Biochemist: What is the target?

Structural biologist: It is RimM, a 16S rRNA-processing protein from Gammaproteobacteria, possibly just one domain of it.

Biochemist: Our sequence for the target is: MSEDEFYWRELFGMQVVTTNGYDLGVVTDMMETGSNDVLVVKANLKDAFGQKERLIPFLEEQVIKVVDRQAQRIEVDWDPAF

The starting binder, a 126-residue nanobody, is: EVQLVESGGGLVQPGGSLRLSCAASGRTVSSLTMAWFRQAPGQEREFVAGIFANSDVSLYADSVRGRFTNSRDNSKNTLYLQMNSLRAEDTAVYYCAAVENVGGSGFGNYRGYDYWGQGTLVTVSS

Computed backbone of the complex, before any changes:
């Protein structure tokens, strides 16, 4: 098991919310892109924007605002309609 | 200040390939968040592919993922869109767009971009 898989396992199942409070769903996977990882976020069944999943790049400050391990929650600057 | 000029559009058969170019001036392409949008007649501009400033992270619309590849060439200050396995529904005017600072929420929204090229027409027809 690679060291990247240990970090990714810690993020799996975390709730992902936008800075405006919209619940984007839960982390179910990570995609490796060479230099930065991308969160695969499975949307809630009744997602208001009709999304089944979202790809959210793990770019600290620009996209990822907070990773709260105690609350199991990631706060992101992201457009839910995207 | 920042100027963008697209080229490489044309007529191509289904299953064919094209490479679009977006030559930038005024700023380096690596310092800008850049994206390709497309617009078919009667439709709003649609995000196709984008790449974040100071990063090599590219994201793609579901409809093009696996067929289109976004890349930068810093030596030519140019953004490329390699389009493979083209389909009739890819027919559109393709626009290059750029912005100096955008949060993640603006990345896929055409309103998050400040600078625009004139567009290049891609027609996929047998």
């Amino acid at each position: 098991m690679s060291e990247d898989e240990f970090y990714w396992r810690e993020l799996f199942g975390m709730q992902v919310v936008t800075t405006n409070g919209y619940d984007l769903g839960v982390v179910t996977d990570m995609m490796e892109t060479g230099s930065n990882d991308v969160l695969v976020v499975k949307a809630n069944l009744k997602d208001a924007f009709g999304q089944k999943e979202r790809l959210i790049p793990f770019l600290e400050e620009q996209v990822i605002k907070v990773v709260d391990r105690q609350a199991q929650r990631i706060e992101v600057d992201w457009d839910p309609a995207f | 200040e920042v100027q963008l000029v697209e080229s490489g559009g044309g007529l191509v058969q289904p299953g064919g390939s094209l490479r679009l170019s977006c030559a930038a001036s005024g700023r380096t392409v690596s310092s800008l968040t850049m994206a390709w949008f497309r617009q078919a007649p009667g439709q709003e501009r649609e995000f196709v592919a984008g790449i974040f400033a100071n990063s090599d992270v590219s994201l793609y619309a579901d409809s093009v993922r696996g067929r289109f590849t976004n890349s930068r060439d810093n030596s030519k200050n140019t953004l490329y869109l390699q389009m493979n396995s083209l389909r009739a529904e890819d027919t559109a005017v393709y626009y290059c767009a750029a912005v100096e600072n955008v949060g993640g929420s603006g990345f896929g929204n055409y309103r998050g971009y400040d600078y625009w090229g004139q567009g290049t027409l891609v027609t996929v027809s047998s």

Where does it sit?

Structural biologist: On a surface combining strand residues, including the target's Pro57, with loops carrying its Ser35, Gln62, Asp77, Trp78 and Phe82. Numbering runs sequentially along each chain, without an antibody scheme. Every structure and change in binding here is computed, not measured. Each variant is built on, and compared with, the best design so far, the incumbent.

Biochemist: Should I prioritize G103P when choosing which binders to make?

Structural biologist: No, predicted binding falls. The binder's Gly103, in CDR3, only grazes the target's Gln62 and Asp77. Proline restricts the backbone, which this loop may not accommodate, but the variant has no reliable pose to confirm that.

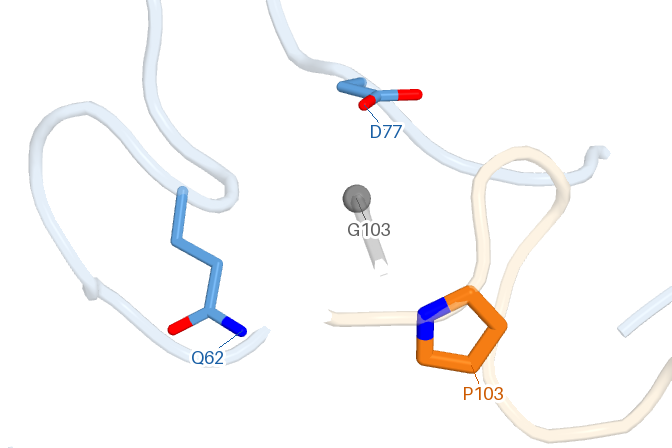
G103P laid onto the earlier pose near the target's Gln62 and Asp77, with the old side chain gray, the new one orange and target residues blue. Dashes in these pictures mark polar contacts in a single prediction; the text goes by what most predictions agree on, which may be fewer bonds.

Biochemist: After F52Y, does the binder bind more or less avidly?

Structural biologist: Far less avidly, the prediction says. The binder's Phe52, in CDR2, nestles against the target's Pro57, Leu59, Gln62, Val63 and Trp78. Tyrosine's placement is uncertain, but its hydroxyl could be crowded or left unpaired in this largely hydrophobic patch.

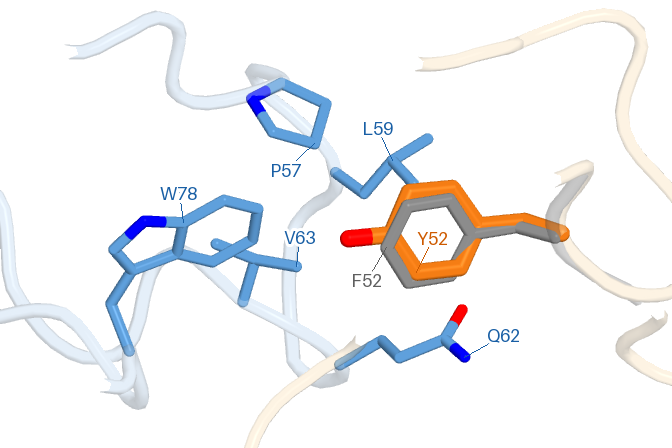
F52Y laid onto the earlier pose, with the target's Pro57, Leu59, Gln62, Val63 and Trp78.

Biochemist: Would you expect F107Y to loosen the binder's hold?

Structural biologist: Yes, I expect it to loosen. The binder's Phe107, in CDR3, rests against the target's Phe82. The variant yields no trustworthy pose, so I can only infer that a hydroxyl suits this nonpolar contact poorly.

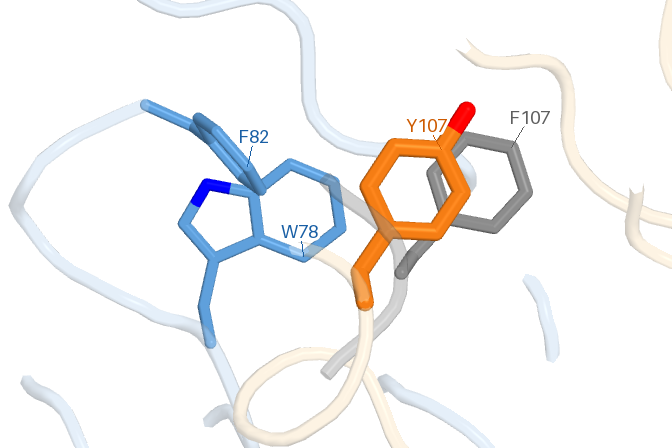
F107Y beside the target's Trp78 and Phe82.

Biochemist: In the model, does F107M tighten or loosen the complex?

Structural biologist: Neither; the modelled hold is about the same, so the incumbent stays. Methionine gives up the contact with the target's Phe82, and a few contacts elsewhere lapse. The ring seems dispensable, suggesting that tyrosine's trouble lies in what it adds.

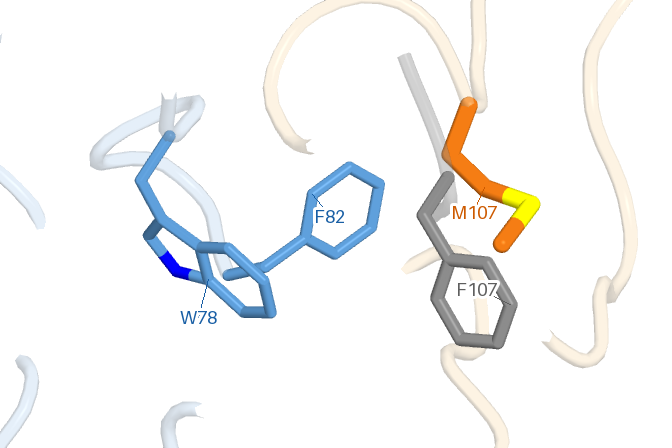
F107M beside the target's Trp78 and Phe82.

Biochemist: Is the D56L variant worse at binding than the incumbent?

Structural biologist: No, they're predicted to be comparable, and it isn't kept. The binder's Asp56, in CDR2, hydrogen-bonds to the target's Ser35. Leucine lies against that serine and bonds to it through its backbone, perhaps an even trade.

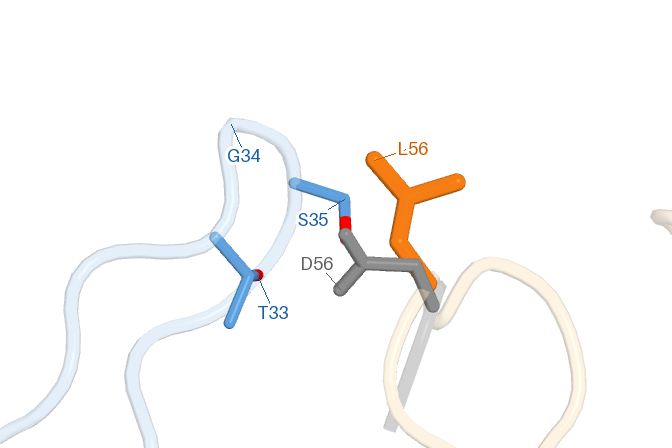
D56L near the target's Thr33, Gly34 and Ser35, with the old binder laid onto the new pose.

Biochemist: Consider S105A. Does it raise, lower or preserve binding?

Structural biologist: It roughly preserves predicted binding, so serine stays. The binder's Ser105, in CDR3, hydrogen-bonds to the target's Asp77 through both side chain and backbone, and presses against Asp77 and Trp78. Alanine loses only the side-chain bond, while the binder's Asp56 gains contacts. The hydroxyl appears optional.

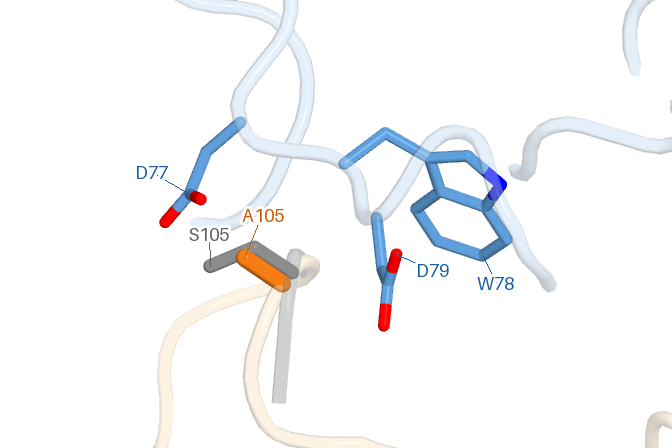
S105A with the target's Asp77, Trp78 and Asp79.

Biochemist: Should I prioritize S105N together with G108R?

Structural biologist: No, binding is predicted to drop. Asparagine enlarges the closely fitted Ser105, while arginine replaces the binder's Gly108, a CDR3 residue that just brushes the target's Phe82. With no dependable pose, either could be responsible.

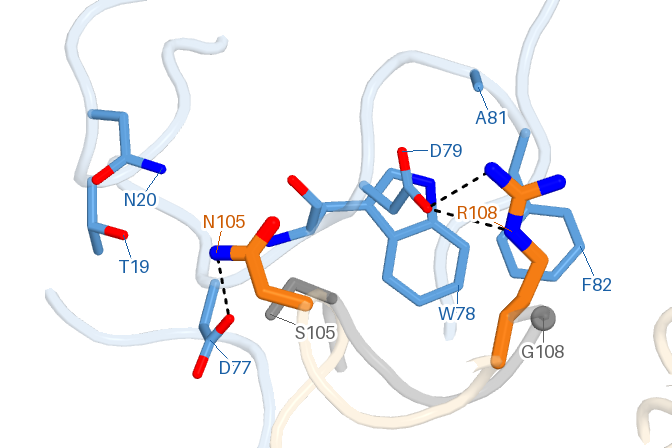
S105N and G108R, with target residues including Asp77, Trp78, Asp79 and Phe82.

Biochemist: After D56T, is binding more or less avid?

Structural biologist: Apparently neither; predicted binding hardly moves, and the incumbent stands. Like leucine, threonine reaches the target's Ser35 through a backbone hydrogen bond, so this position seems not to need a charge.

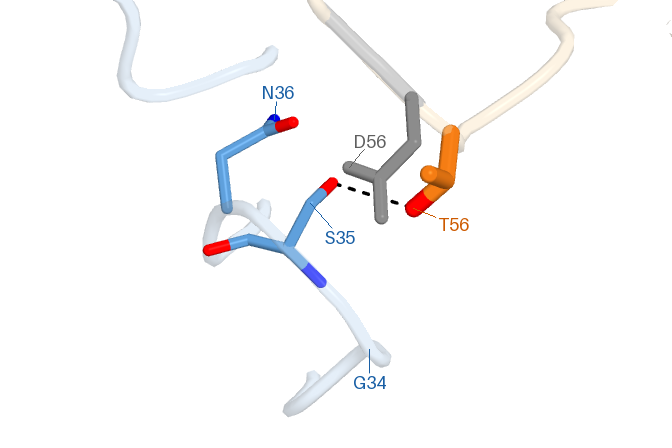
D56T with the target's Gly34, Ser35 and Asn36.

Biochemist: Would you expect T33G with F107Y to loosen the hold?

Structural biologist: Yes, the predicted hold is much looser, with no clear pose. The binder's Thr33, in CDR1, scarcely meets the target's Gln62. Tyrosine near the target's Phe82 is already unfavorable alone; glycine may add to that by making CDR1 floppier.

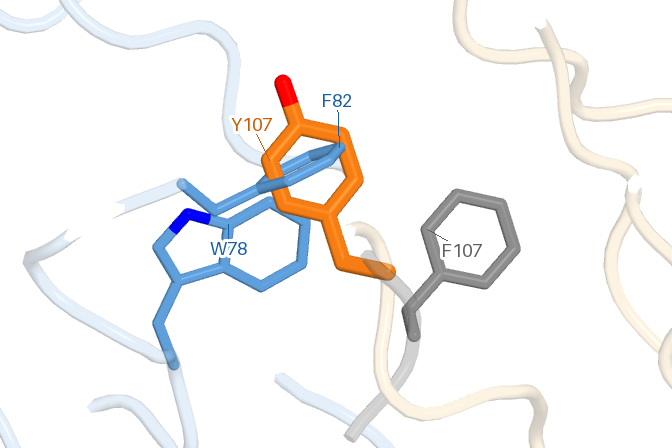
F107Y laid onto the earlier pose, beside the target's Trp78 and Phe82.

Biochemist: Do V102I and G106E together tighten or loosen the modelled complex?

Structural biologist: They tighten the modelled complex, and this becomes the incumbent. Both lie in CDR3. The binder's Val102 has a backbone hydrogen bond to the target's Gln62, whereas isoleucine only skims it, and position 106 has no lasting target contact before or after. The binder's Asp56 gains contacts with the target's Thr33 and Ser35, but other packing is lost. The contacts don't explain the gain, and neither substitution can be credited alone.

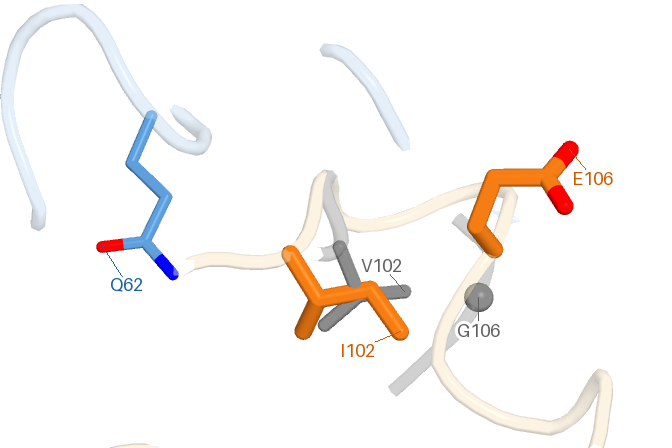
V102I and G106E, with the target's Gln62.

Biochemist: Is the variant with I102L and S105K worse than the new incumbent?

Structural biologist: Yes, far worse by prediction, and its pose is unresolved. Leucine shifts the side-chain branch near the target's Gln62, and lysine puts a long chain where serine fits against the target's Asp77 and Trp78. Crowding is plausible, but the two effects can't be separated.

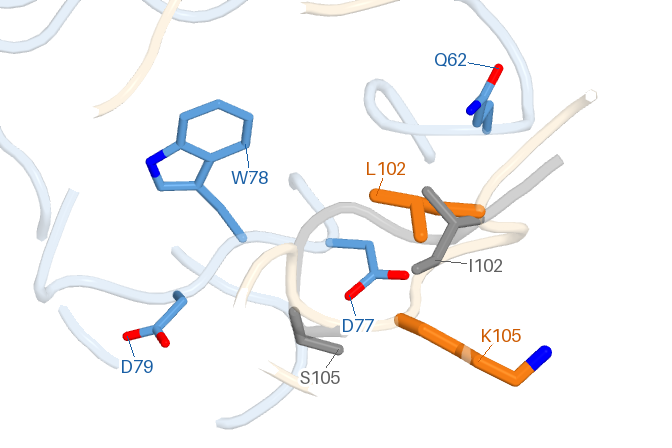
S105K and I102L laid onto the earlier pose, with the target's Gln62, Asp77, Trp78 and Asp79.

Biochemist: Consider G108I. Does it raise, lower or preserve binding?

Structural biologist: It raises predicted binding and is carried forward. Where glycine hardly reaches the target's Phe82, isoleucine packs against both Phe82 and Asp79, probably burying more nonpolar surface. The binder's CDR2 also gains contacts with the target's Thr33, Ser35 and Pro57, though its Gly104 loses a backbone bond to the target's Asp77.

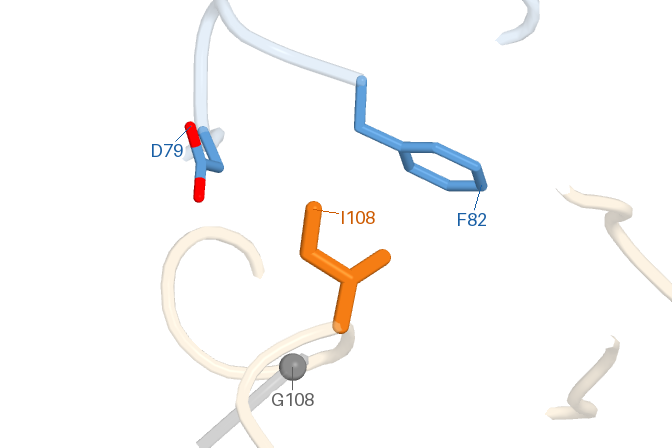
G108I with the target's Asp79 and Phe82.

Biochemist: Should I prioritize G103P on this background?

Structural biologist: Yes, predicted binding rises, making this the incumbent. Proline touches the target's Gln62 and Asp77 as lightly as glycine does, and the binder's Gly104 loses another bond to Asp77, so contacts don't account for it. The same substitution is unfavorable in the starting design; perhaps the altered CDR3 now prefers a shape that proline stabilizes.

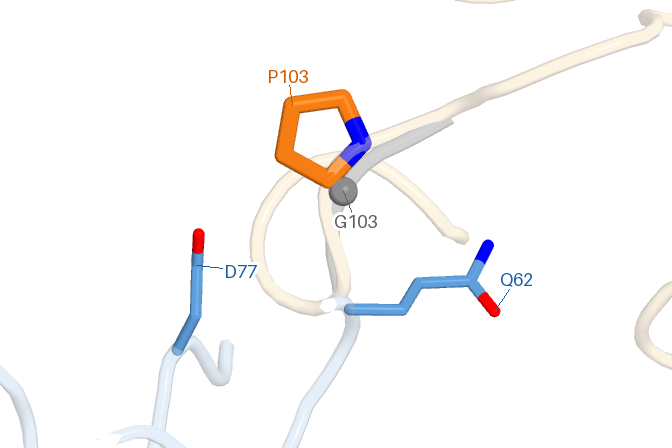
G103P near the target's Gln62 and Asp77.

Biochemist: After L59W and I102Y, does the binder bind more or less avidly?

Structural biologist: Much less avidly, it is predicted. The binder's Leu59, in CDR2, fits against the target's Pro57, Trp78 and Phe82, and its Ile102 now makes a backbone bond to the target's Gln62. Either large ring might obstruct the fit, but no convincing pose emerges.

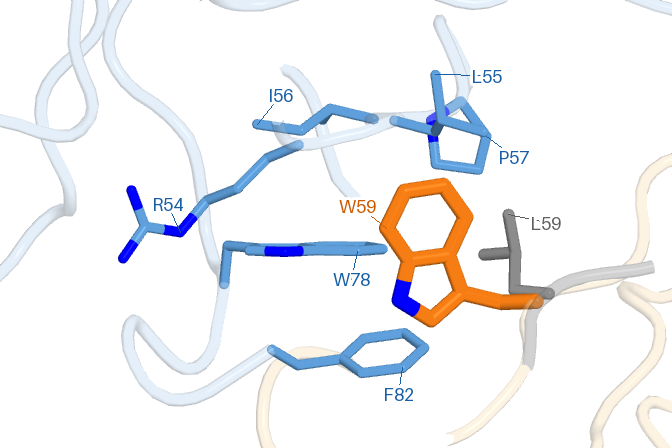
L59W laid onto the earlier pose, with target residues including Pro57, Trp78 and Phe82.

Biochemist: Would you expect S105R to loosen the hold?

Structural biologist: Yes, I expect it to loosen greatly. Arginine keeps serine's backbone bonds and packing, and swaps the side-chain hydrogen bond for a salt bridge with the target's Asp77. Those contacts look favorable and don't explain the loss. Since alanine is tolerated and every variant with a larger residue here fares worse, size may matter more than charge pairing.

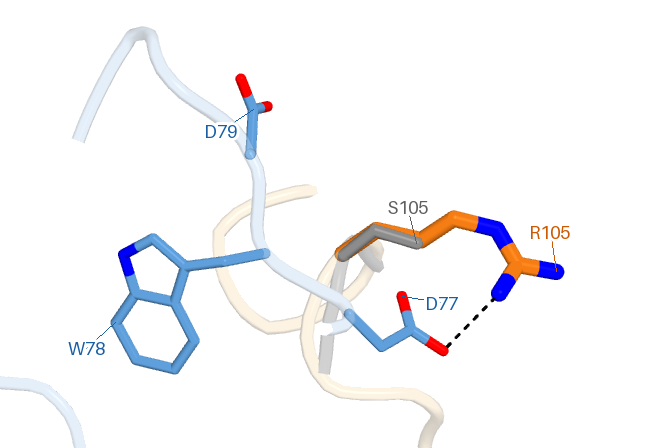
S105R with the target's Asp77, Trp78 and Asp79.

Biochemist: In the model, does I108G tighten or loosen the complex?

Structural biologist: It loosens the modelled complex substantially. Glycine forfeits the packing against the target's Asp79 and Phe82, and the CDR2 contacts that accompany isoleucine disappear. This reversal supports a real contribution from the binder's Ile108 within the model.

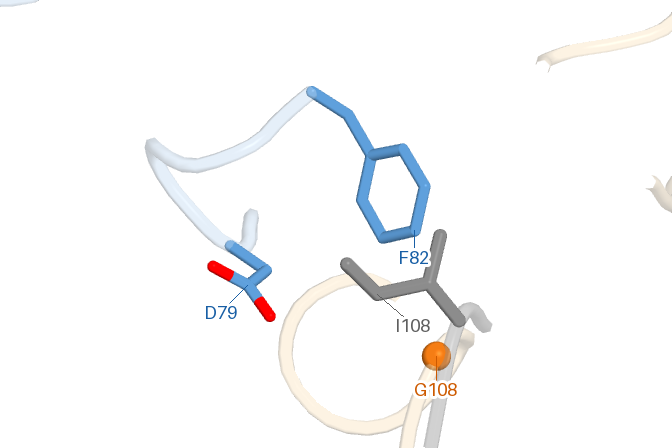
I108G with the target's Asp79 and Phe82.

Biochemist: Is the variant with F52A and I108L worse than the incumbent?

Structural biologist: Yes, it's predicted to be far worse, with no settled pose. Alanine removes the ring that covers the target's Pro57, Leu59, Val63 and Trp78, while leucine reshapes the side chain facing its Asp79 and Phe82. I suspect the missing ring, but neither change is isolated.

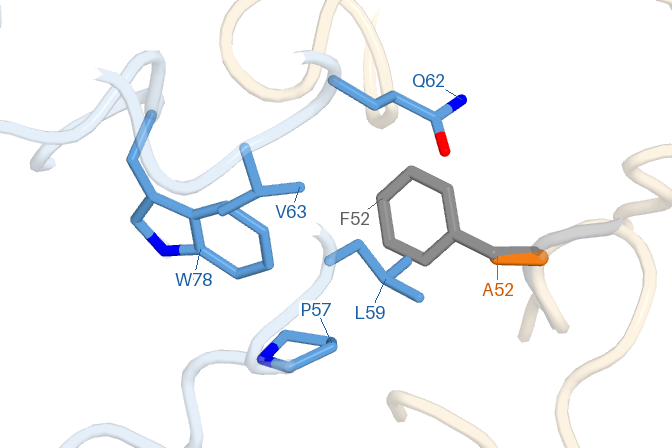
F52A laid onto the earlier pose, with the target's Pro57, Leu59, Gln62, Val63 and Trp78.

Biochemist: Which design is best overall?

Structural biologist: The one carrying V102I, G103P, G106E and G108I, all in CDR3. It is predicted to bind far better than the start, with a moderately confident interface.

Its sequence is: EVQLVESGGGLVQPGGSLRLSCAASGRTVSSLTMAWFRQAPGQEREFVAGIFANSDVSLYADSVRGRFTNSRDNSKNTLYLQMNSLRAEDTAVYYCAAVENIPGSEFINYRGYDYWGQGTLVTVSS

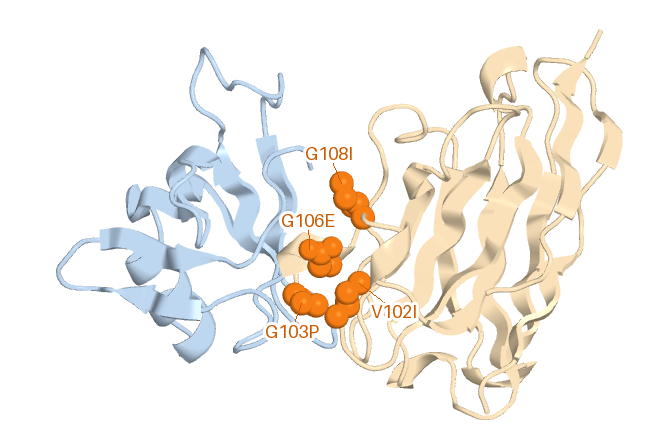
The whole final complex, with the target pale blue, the binder pale orange and side chains that differ from the start as orange spheres.

Biochemist: So what does this target want from a binder?

Structural biologist: The predictions favor nonpolar cover for the target's Pro57, Trp78 and Phe82, supplied by the binder's Phe52, Leu59 and Ile108, with framework Phe47 alongside. They favor a small residue at binder position 105, whose backbone bonds to the target's Asp77, and backbone bonds from positions 102 and 104 to the target's Gln62. Proline at 103 helps only once CDR3 carries the other substitutions. Binder position 56 accepts aspartate, leucine or threonine, and 107 accepts phenylalanine or methionine, at least in the starting design. The predictions argue against tyrosine at 52 or 107, glycine at 108, and bulk at 105, even when it offers a salt bridge.